The target was large ribosomal subunit protein uL29 from Candidatus Jorgensenbacteria.

Target sequence: MKKNEFKEFKSKPLAELERAIADLEEKGAVLKLDVASGKIKSLKELRAVRKSIAQINTLITQKSAIARQDK

Starting nanobody, numbered sequentially along the chain: QVQLVESGGGLAQAGGSLRLSCAASGRTFSIDIVAWFRQPPGKEREFVAAGTADGGITYYADSVKGRFTISRDNAKNTVYLQMNSLKPEDTAVYYCAAVLDDDDSEDDDDPYWGQGTQVTVSS

Predicted starting complex, target first:
Amino acid sequence: MKKNEFKEFKSKPLAELERAIADLEEKGAVLKLDVASGKIKSLKELRAVRKSIAQINTLITQKSAIARQDK
Amino acid sequence: QVQLVESGGGLAQAGGSLRLSCAASGRTFSIDIVAWFRQPPGKEREFVAAGTADGGITYYADSVKGRFTISRDNAKNTVYLQMNSLKPEDTAVYYCAAVLDDDDSEDDDDPYWGQGTQVTVSS
Repeated sequence: MKKNEFKEFKSKPLAELERAIADLEEKGAVLKLDVASGKIKSLKELRAVRKSIAQINTLITQKSAIARQDK
Repeated sequence: QVQLVESGGGLAQAGGSLRLSCAASGRTFSIDIVAWFRQPPGKEREFVAAGTADGGITYYADSVKGRFTISRDNAKNTVYLQMNSLKPEDTAVYYCAAVLDDDDSEDDDDPYWGQGTQVTVSS
């Protein structure tokens, strides 16, 4: 995920982050099928999808920890 | 013209190991993505493994996960499939497929395919 795109994700509410994860997981499943069918160039996009999921999961953990520190 | 050449196939016993090689001949293009497929006797070609040249991602079929490993020798522009704990069901013709790293790749996304190498695993 690009630096400016990641910055926008940092401000998103948890529900939007969780939706983004679901969409990326669906895209990843399609890309795995593409690779298995012989469209092996899709492996680069699968790598980018996996990296974005990891980055967003980190944001979810951070926001959840902040919410628990509640006031 | 670039051609992929597989080697390292042959006869192995169950539990044994083989290392397949896939090399690009012709012009000196770097391999960007490599994949291994196999065709068992009387069956359709099936996916085995794929990886990027820098090792940033690898992806294995469930049937070979933990037993097969992709690796690379950048100096030789050669990619390997290390096959351990071989089983009779691994018997197949093994093919490598590769996407090469070039400057103008927008419309030329089809992988190059090798001719195949026979792997036979006896019990």

All structures and binding outcomes were computed, not measured.

The first mutant carried p.Asp109Phe in CDR3, where the aspartate had formed a salt bridge with target Lys41. Predicted binding was diminished. No reliable pose emerged, but losing the charge pair was a plausible cause.

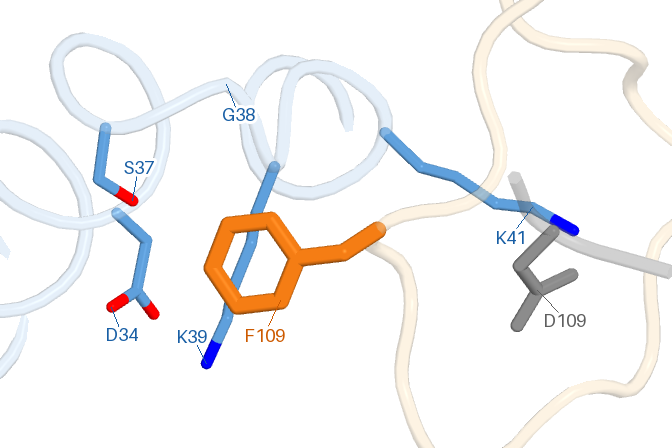
Edit p.Asp109Phe on the earlier pose near target Lys39 and Lys41, with the old side chain gray, the new one orange and target residues blue. In every panel, a dashed line is a polar contact in that particular model; the discussion ignores those that don't recur across predictions.

Next came p.Ile33Val, p.Ile57Arg and p.Ser105Gln. Binder Ile33 (CDR1) had packed against target Ile40, Lys41, Leu43 and Lys44, and Ile57 (CDR2) against target Leu43, Leu46, Arg47 and Arg50; Ser105 (CDR3) had a backbone hydrogen bond to target Lys41. The edits yielded a looser predicted binder than the incumbent. The pose was uncertain, though an arginine beside two target arginines may have been repelled.

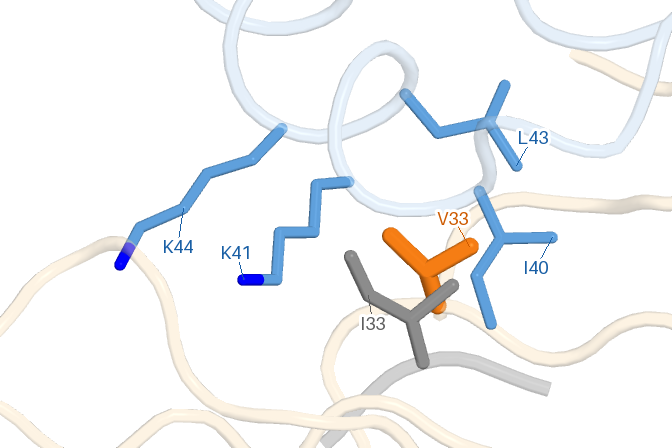
Edit p.Ile33Val with target Ile40, Lys41, Leu43 and Lys44.

In CDR2, p.Asp54Arg, p.Ile57Trp and p.Thr58Glu replaced a salt-bridge partner of target Arg47, the same packing isoleucine and a threonine grazing target Arg50. They left the modelled hold about as it was, and were not kept. Binder Arg54 found no steady partner and Glu58 only grazed, while Trp57 covered target Leu43, Leu46 and Arg47. Added packing nearby perhaps offset the lost salt bridge.

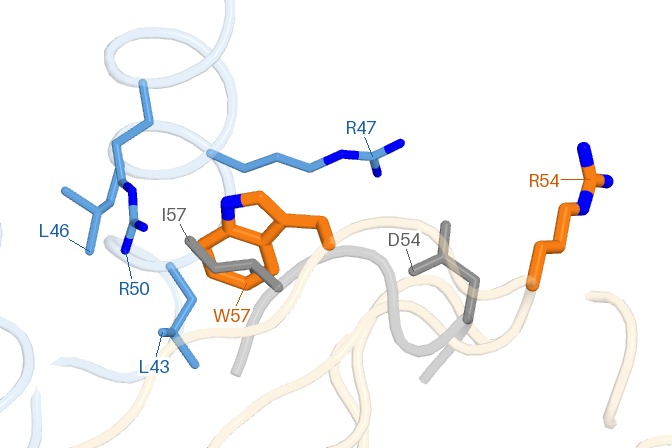
Edits p.Ile57Trp and p.Asp54Arg with target Leu43, Leu46, Arg47 and Arg50.

Another mutant combined p.Ala35Phe, p.Gly51Pro and p.Ile57Leu. Binder Ala35 had rested on target Ile40, and Gly51 had brushed target Leu43. Predicted affinity fell below the incumbent's. There was no dependable pose, but bulk or rigidity in place of two small residues may have spoiled the fit.

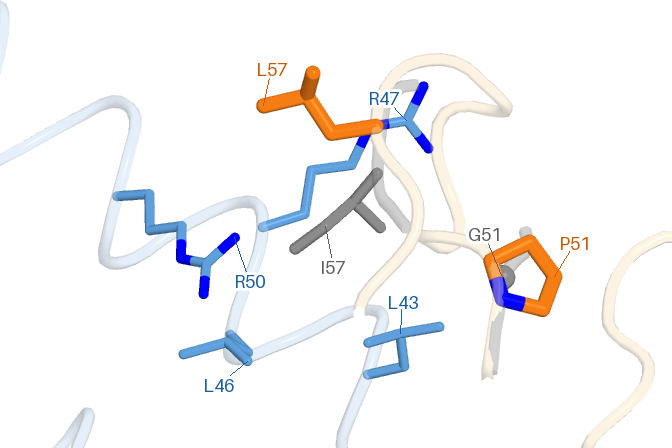
Edits p.Ile57Leu and p.Gly51Pro on the earlier pose, with target Leu43, Leu46, Arg47 and Arg50.

The single edit p.Ser105Ile replaced the serine hydrogen-bonded to target Lys41. Predicted binding was preserved, and the incumbent stayed. The isoleucine made no lasting contact, suggesting that the bond was dispensable.

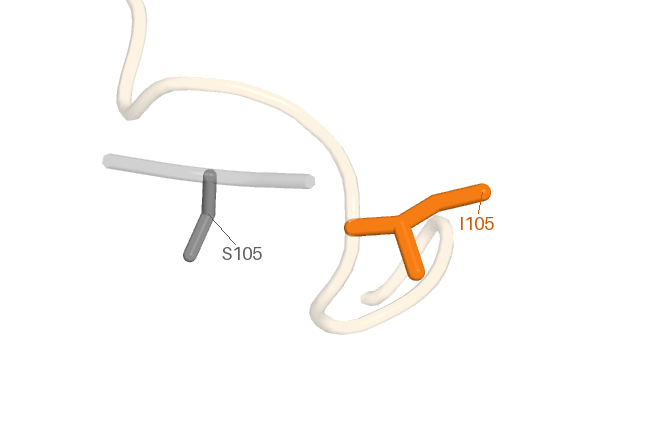
Edit p.Ser105Ile, with no target residue near enough to be drawn.

Both packing isoleucines changed again in p.Ile33Val and p.Ile57Glu, alongside p.Pro111Leu at a CDR3 proline lying against target Ile40. The result was a looser binder in the model. Without a trustworthy pose, the loss could not be assigned to any one edit.

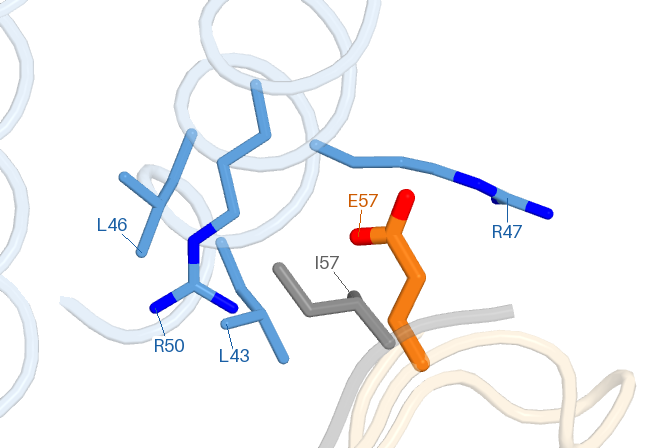
Edit p.Ile57Glu on the earlier pose, with target Leu43, Leu46, Arg47 and Arg50.

The CDR3 edits p.Ala97Tyr, p.Ser105Ala and p.Pro111Trp replaced the same serine and two residues beside target Ile40, of which the alanine had scarcely reached it. They left the predicted hold looser. The pose was unresolved; two large rings may have crowded that isoleucine.

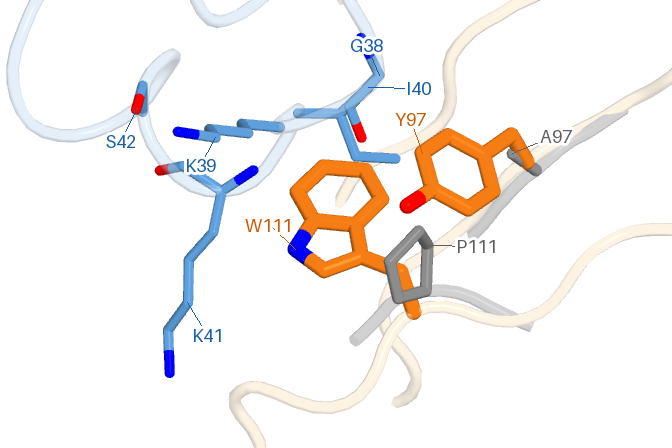
Edits p.Pro111Trp and p.Ala97Tyr on the earlier pose, with target Gly38 to Ser42.

Tested alone, p.Ile57Met altered the residue lying across target Leu43, Leu46, Arg47 and Arg50. Computed affinity improved, and this mutant became the incumbent. Methionine kept those contacts, while binder Ala50 gained packing on target Leu43 and binder Thr58 a backbone hydrogen bond to target Arg50. The flexible, unbranched side chain probably let CDR2 settle more closely against the helix.

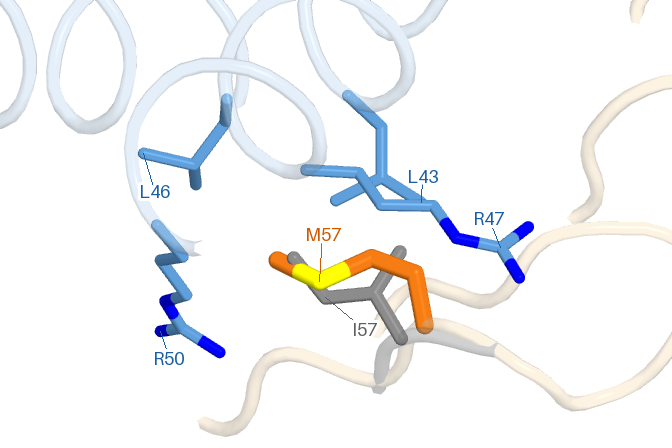
Edit p.Ile57Met with target Leu43, Leu46, Arg47 and Arg50.

On this background, p.Gly51Leu and p.Ser105Lys replaced residues only marginally touching target Leu43 and Lys41, respectively. Predicted binding was greatly diminished. No convincing pose formed. The leucine may have distorted CDR2, or the lysine may have been repelled by target Lys41.

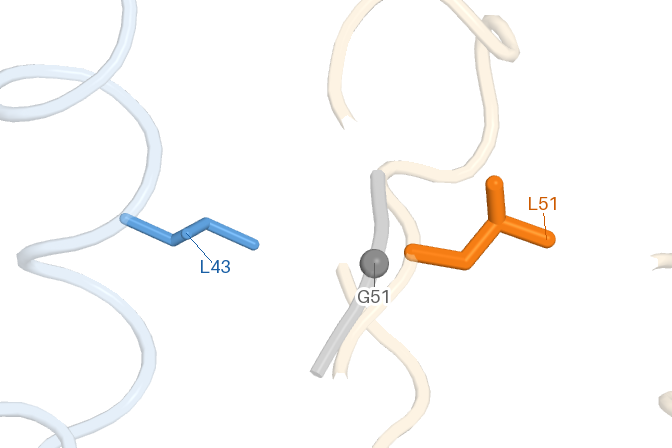
Edit p.Gly51Leu with target Leu43.

The pair p.Ala35Thr and p.Tyr59Thr changed the alanine on target Ile40 and a CDR2 tyrosine then packed against target Lys32 and Val35. It yielded a far looser predicted binder. The pose was unreliable, but threonine would be expected to cover much less surface than the ring.

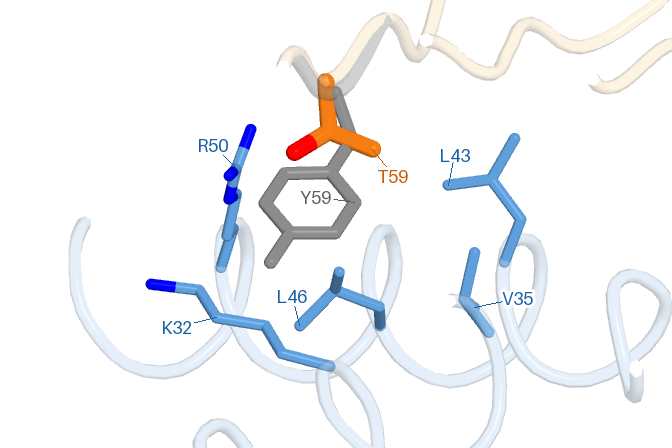
Edit p.Tyr59Thr on the earlier pose, with target Lys32, Val35, Leu43 and Leu46.

Then came p.Phe29Ser, p.Thr52Tyr and p.Asp107Glu. Of the old residues, only Thr52 in CDR2 had a steady contact, with target Leu43. The edits tightened the modelled hold, and all were carried forward. Binder Tyr52 packed against target Leu43 and Arg47 and hydrogen-bonded to the Leu43 backbone, while binder Asp32 switched its salt bridge from target Lys44 to Arg47. The other new residues made no steady contact, so the tyrosine was the likeliest contributor, although it was never tested alone.

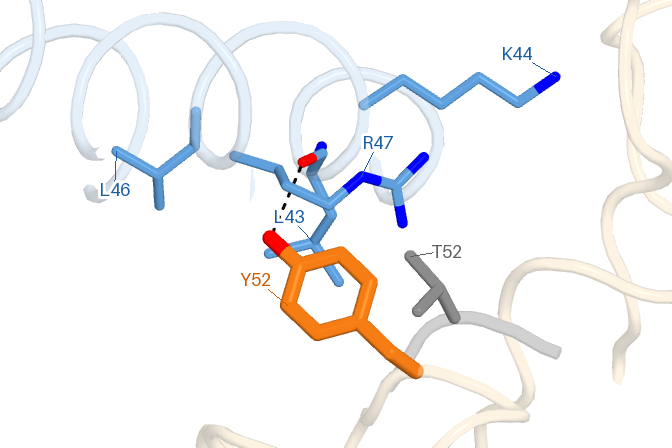
Edit p.Thr52Tyr with target Leu43, Lys44, Leu46 and Arg47.

Two binder charges were removed by p.Asp32Ser and p.Asp109Asn. Asp32 in CDR1 had lain against target Lys44 and paired with Arg47, whereas Asp109 now only skimmed target Lys41. Predicted affinity dropped sharply. No firm pose was found, but weaker attraction to this basic surface was a reasonable explanation.

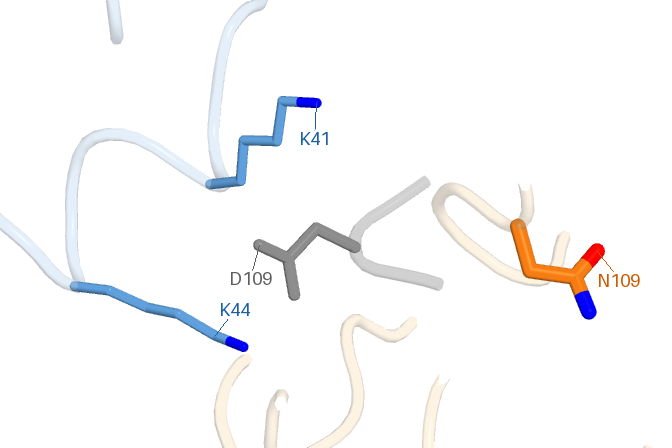
Edit p.Asp109Asn on the earlier pose, with target Lys41 and Lys44.

The edit p.Tyr59Phe took the hydroxyl from a ring now resting on target Leu43 and Leu46. Predicted binding was diminished. Phenylalanine kept both contacts and added target Lys32, so the contacts did not explain the loss.

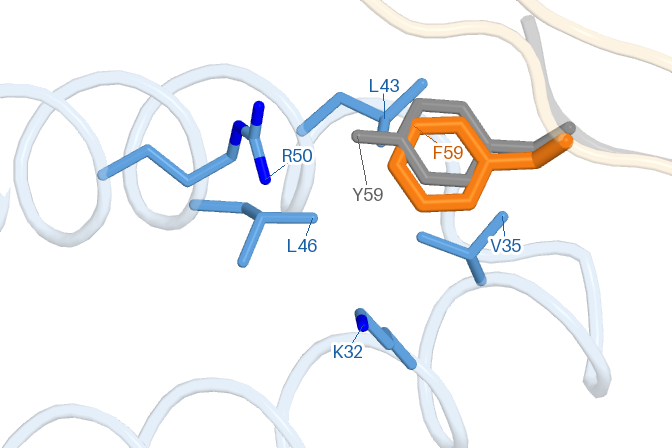
Edit p.Tyr59Phe with target Lys32, Val35, Leu43 and Leu46.

The following mutant carried p.Ile33Thr, p.Tyr52Phe and p.Met57Arg. The isoleucine had touched target Ile40, Leu43 and Lys44, the tyrosine had bonded to the target backbone, and the methionine had lain on target Arg50. The edits gave a much looser computed binder. With the pose in doubt, reduced hydrophobic packing, the missing hydroxyl and charge repulsion all remained possible causes.

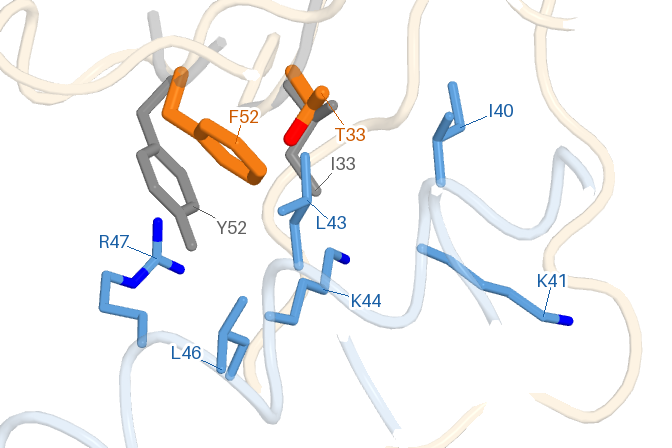
Edits p.Tyr52Phe and p.Ile33Thr on the earlier pose, with target Ile40, Leu43, Lys44 and Arg47.

In CDR3, p.Asp108Gln and p.Pro111Leu replaced an aspartate without a steady partner and the proline on target Ile40. They left the predicted hold tighter, and the mutant became the incumbent. Binder Gln108 packed against target Lys39 and Lys41 and hydrogen-bonded to the backbone of Ile40 and Lys41. Binder Leu111 covered target Ile40 and Lys41, and binder Asp103 gained a salt bridge to that lysine. Polar and hydrophobic contacts probably cooperated here, but neither edit was isolated, and the same leucine had appeared in a losing mutant.

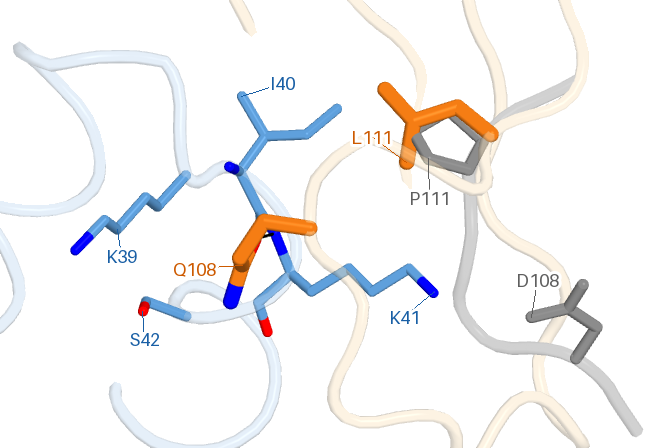
Edits p.Asp108Gln and p.Pro111Leu with target Lys39, Ile40, Lys41 and Ser42.

Next were p.Asp32Glu, p.Tyr52Phe and p.Ser105Arg. The aspartate had bridged target Lys44 and Arg47, the tyrosine had bonded to target Leu43, and the serine had grazed target Lys41. Modelled affinity fell far below the incumbent's. Binder Glu32 paired only with target Lys44, Phe52 packed without its hydrogen bond, and Arg105 had no steady contact. Binder Leu100 and Asp110 also lost backbone hydrogen bonds. These polar losses apparently outweighed a new salt bridge from binder Asp54 to target Arg47.

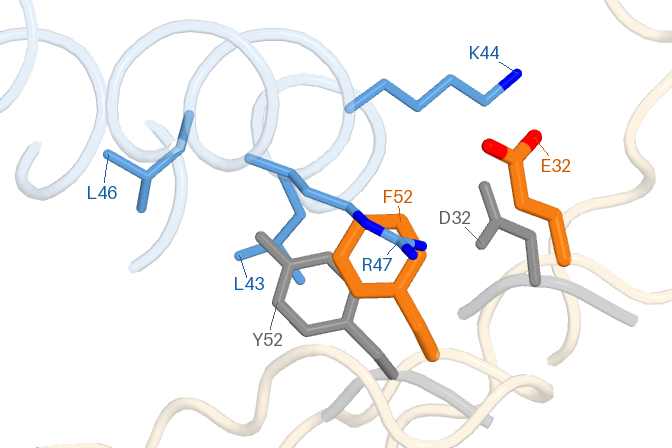
Edits p.Tyr52Phe and p.Asp32Glu with target Leu43, Lys44, Leu46 and Arg47.

The same tyrosine changed in p.Tyr52Pro, accompanied by p.Leu100Phe and p.Asp101Tyr in CDR3. The leucine had a backbone hydrogen bond to target Lys44, which the aspartate hardly reached. Predicted binding was diminished. Both CDR3 positions behaved as before, while binder Pro52 still packed but could not bond to target Leu43. That loss may have mattered, as may the loss of binder Asp110's bond to target Lys41.

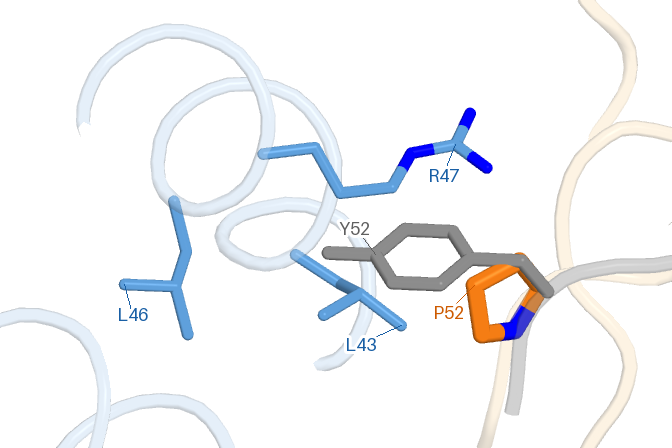
Edit p.Tyr52Pro with target Leu43, Leu46 and Arg47.

The edit p.Ser105Asp placed an acid where serine had brushed target Lys41. It yielded a predicted binder equivalent to the incumbent and was not adopted. The aspartate made a backbone hydrogen bond to that lysine but no salt bridge, again suggesting a peripheral position.

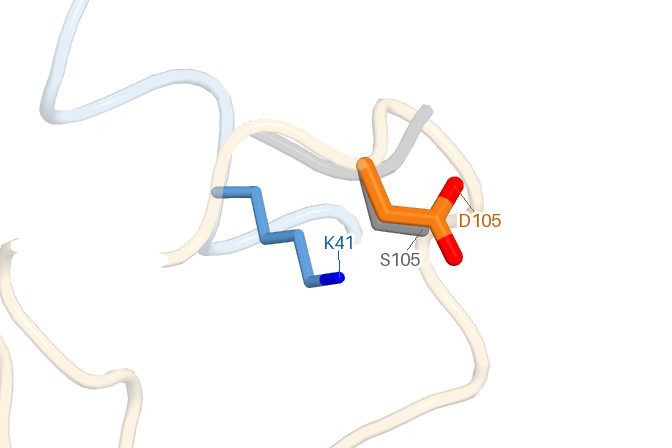
Edit p.Ser105Asp with target Lys41.

The edits p.Asp101Ser and p.Leu111Ser replaced the aspartate skirting target Lys44 and the leucine covering target Ile40 and Lys41. They left the computed hold far looser. Both serines made only glancing contact, binder Phe47 slipped off target Ala36 and Ile40, and binder Asp32 lost its salt bridge to target Lys44. Reduced hydrophobic cover of Ile40 was a likely cause, although the lost charge may have contributed.

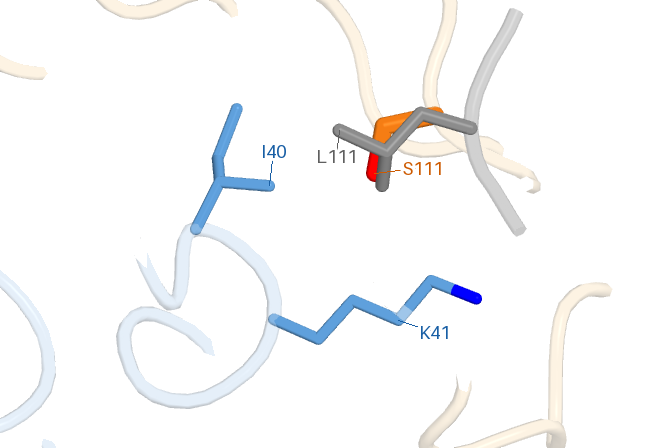
Edit p.Leu111Ser with target Ile40 and Lys41.

The best design overall carried p.Phe29Ser, p.Thr52Tyr, p.Ile57Met, p.Asp107Glu, p.Asp108Gln and p.Pro111Leu. Its predicted binding was far better than that of the starting nanobody, with moderate confidence in the interface.

Final sequence: QVQLVESGGGLAQAGGSLRLSCAASGRTSSIDIVAWFRQPPGKEREFVAAGYADGGMTYYADSVKGRFTISRDNAKNTVYLQMNSLKPEDTAVYYCAAVLDDDDSEEQDDLYWGQGTQVTVSS

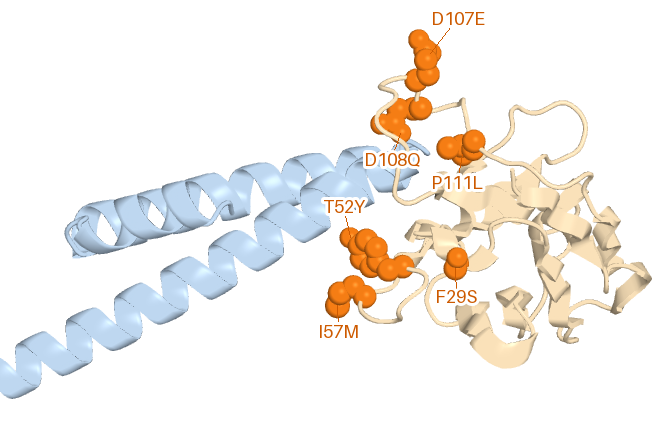
The final complex, with the target pale blue, the binder pale orange and side chains differing from the start as orange spheres.

The predictions favored a binder that covered the target's hydrophobic residues and met the surrounding basic ones with acids and hydrogen bonds. Target Ile40 was enclosed by nonpolar binder residues: Ala35, framework Phe37 and Phe47, Val99 and Leu111. Target Leu43 and Leu46 were covered by binder Tyr59, with Ile33 and Tyr52 also on Leu43, and flexible Met57 lay against target Arg50. Polar anchoring came from binder Asp32 facing target Lys44 and Arg47, Asp103 facing target Lys41, and Tyr52 and Gln108 bonding to the target backbone. Binder position 105 tolerated both isoleucine and aspartate.

The predictions disfavored losing the hydroxyl at binder position 59 and, while it formed its salt bridge, the aspartate at 109. Less certainly, because the edits came in groups, they argued against replacing binder Asp32 or Tyr52, shrinking Ile33 or Leu111, enlarging Ala35 or Gly51, and placing positive charge at 57 or 105.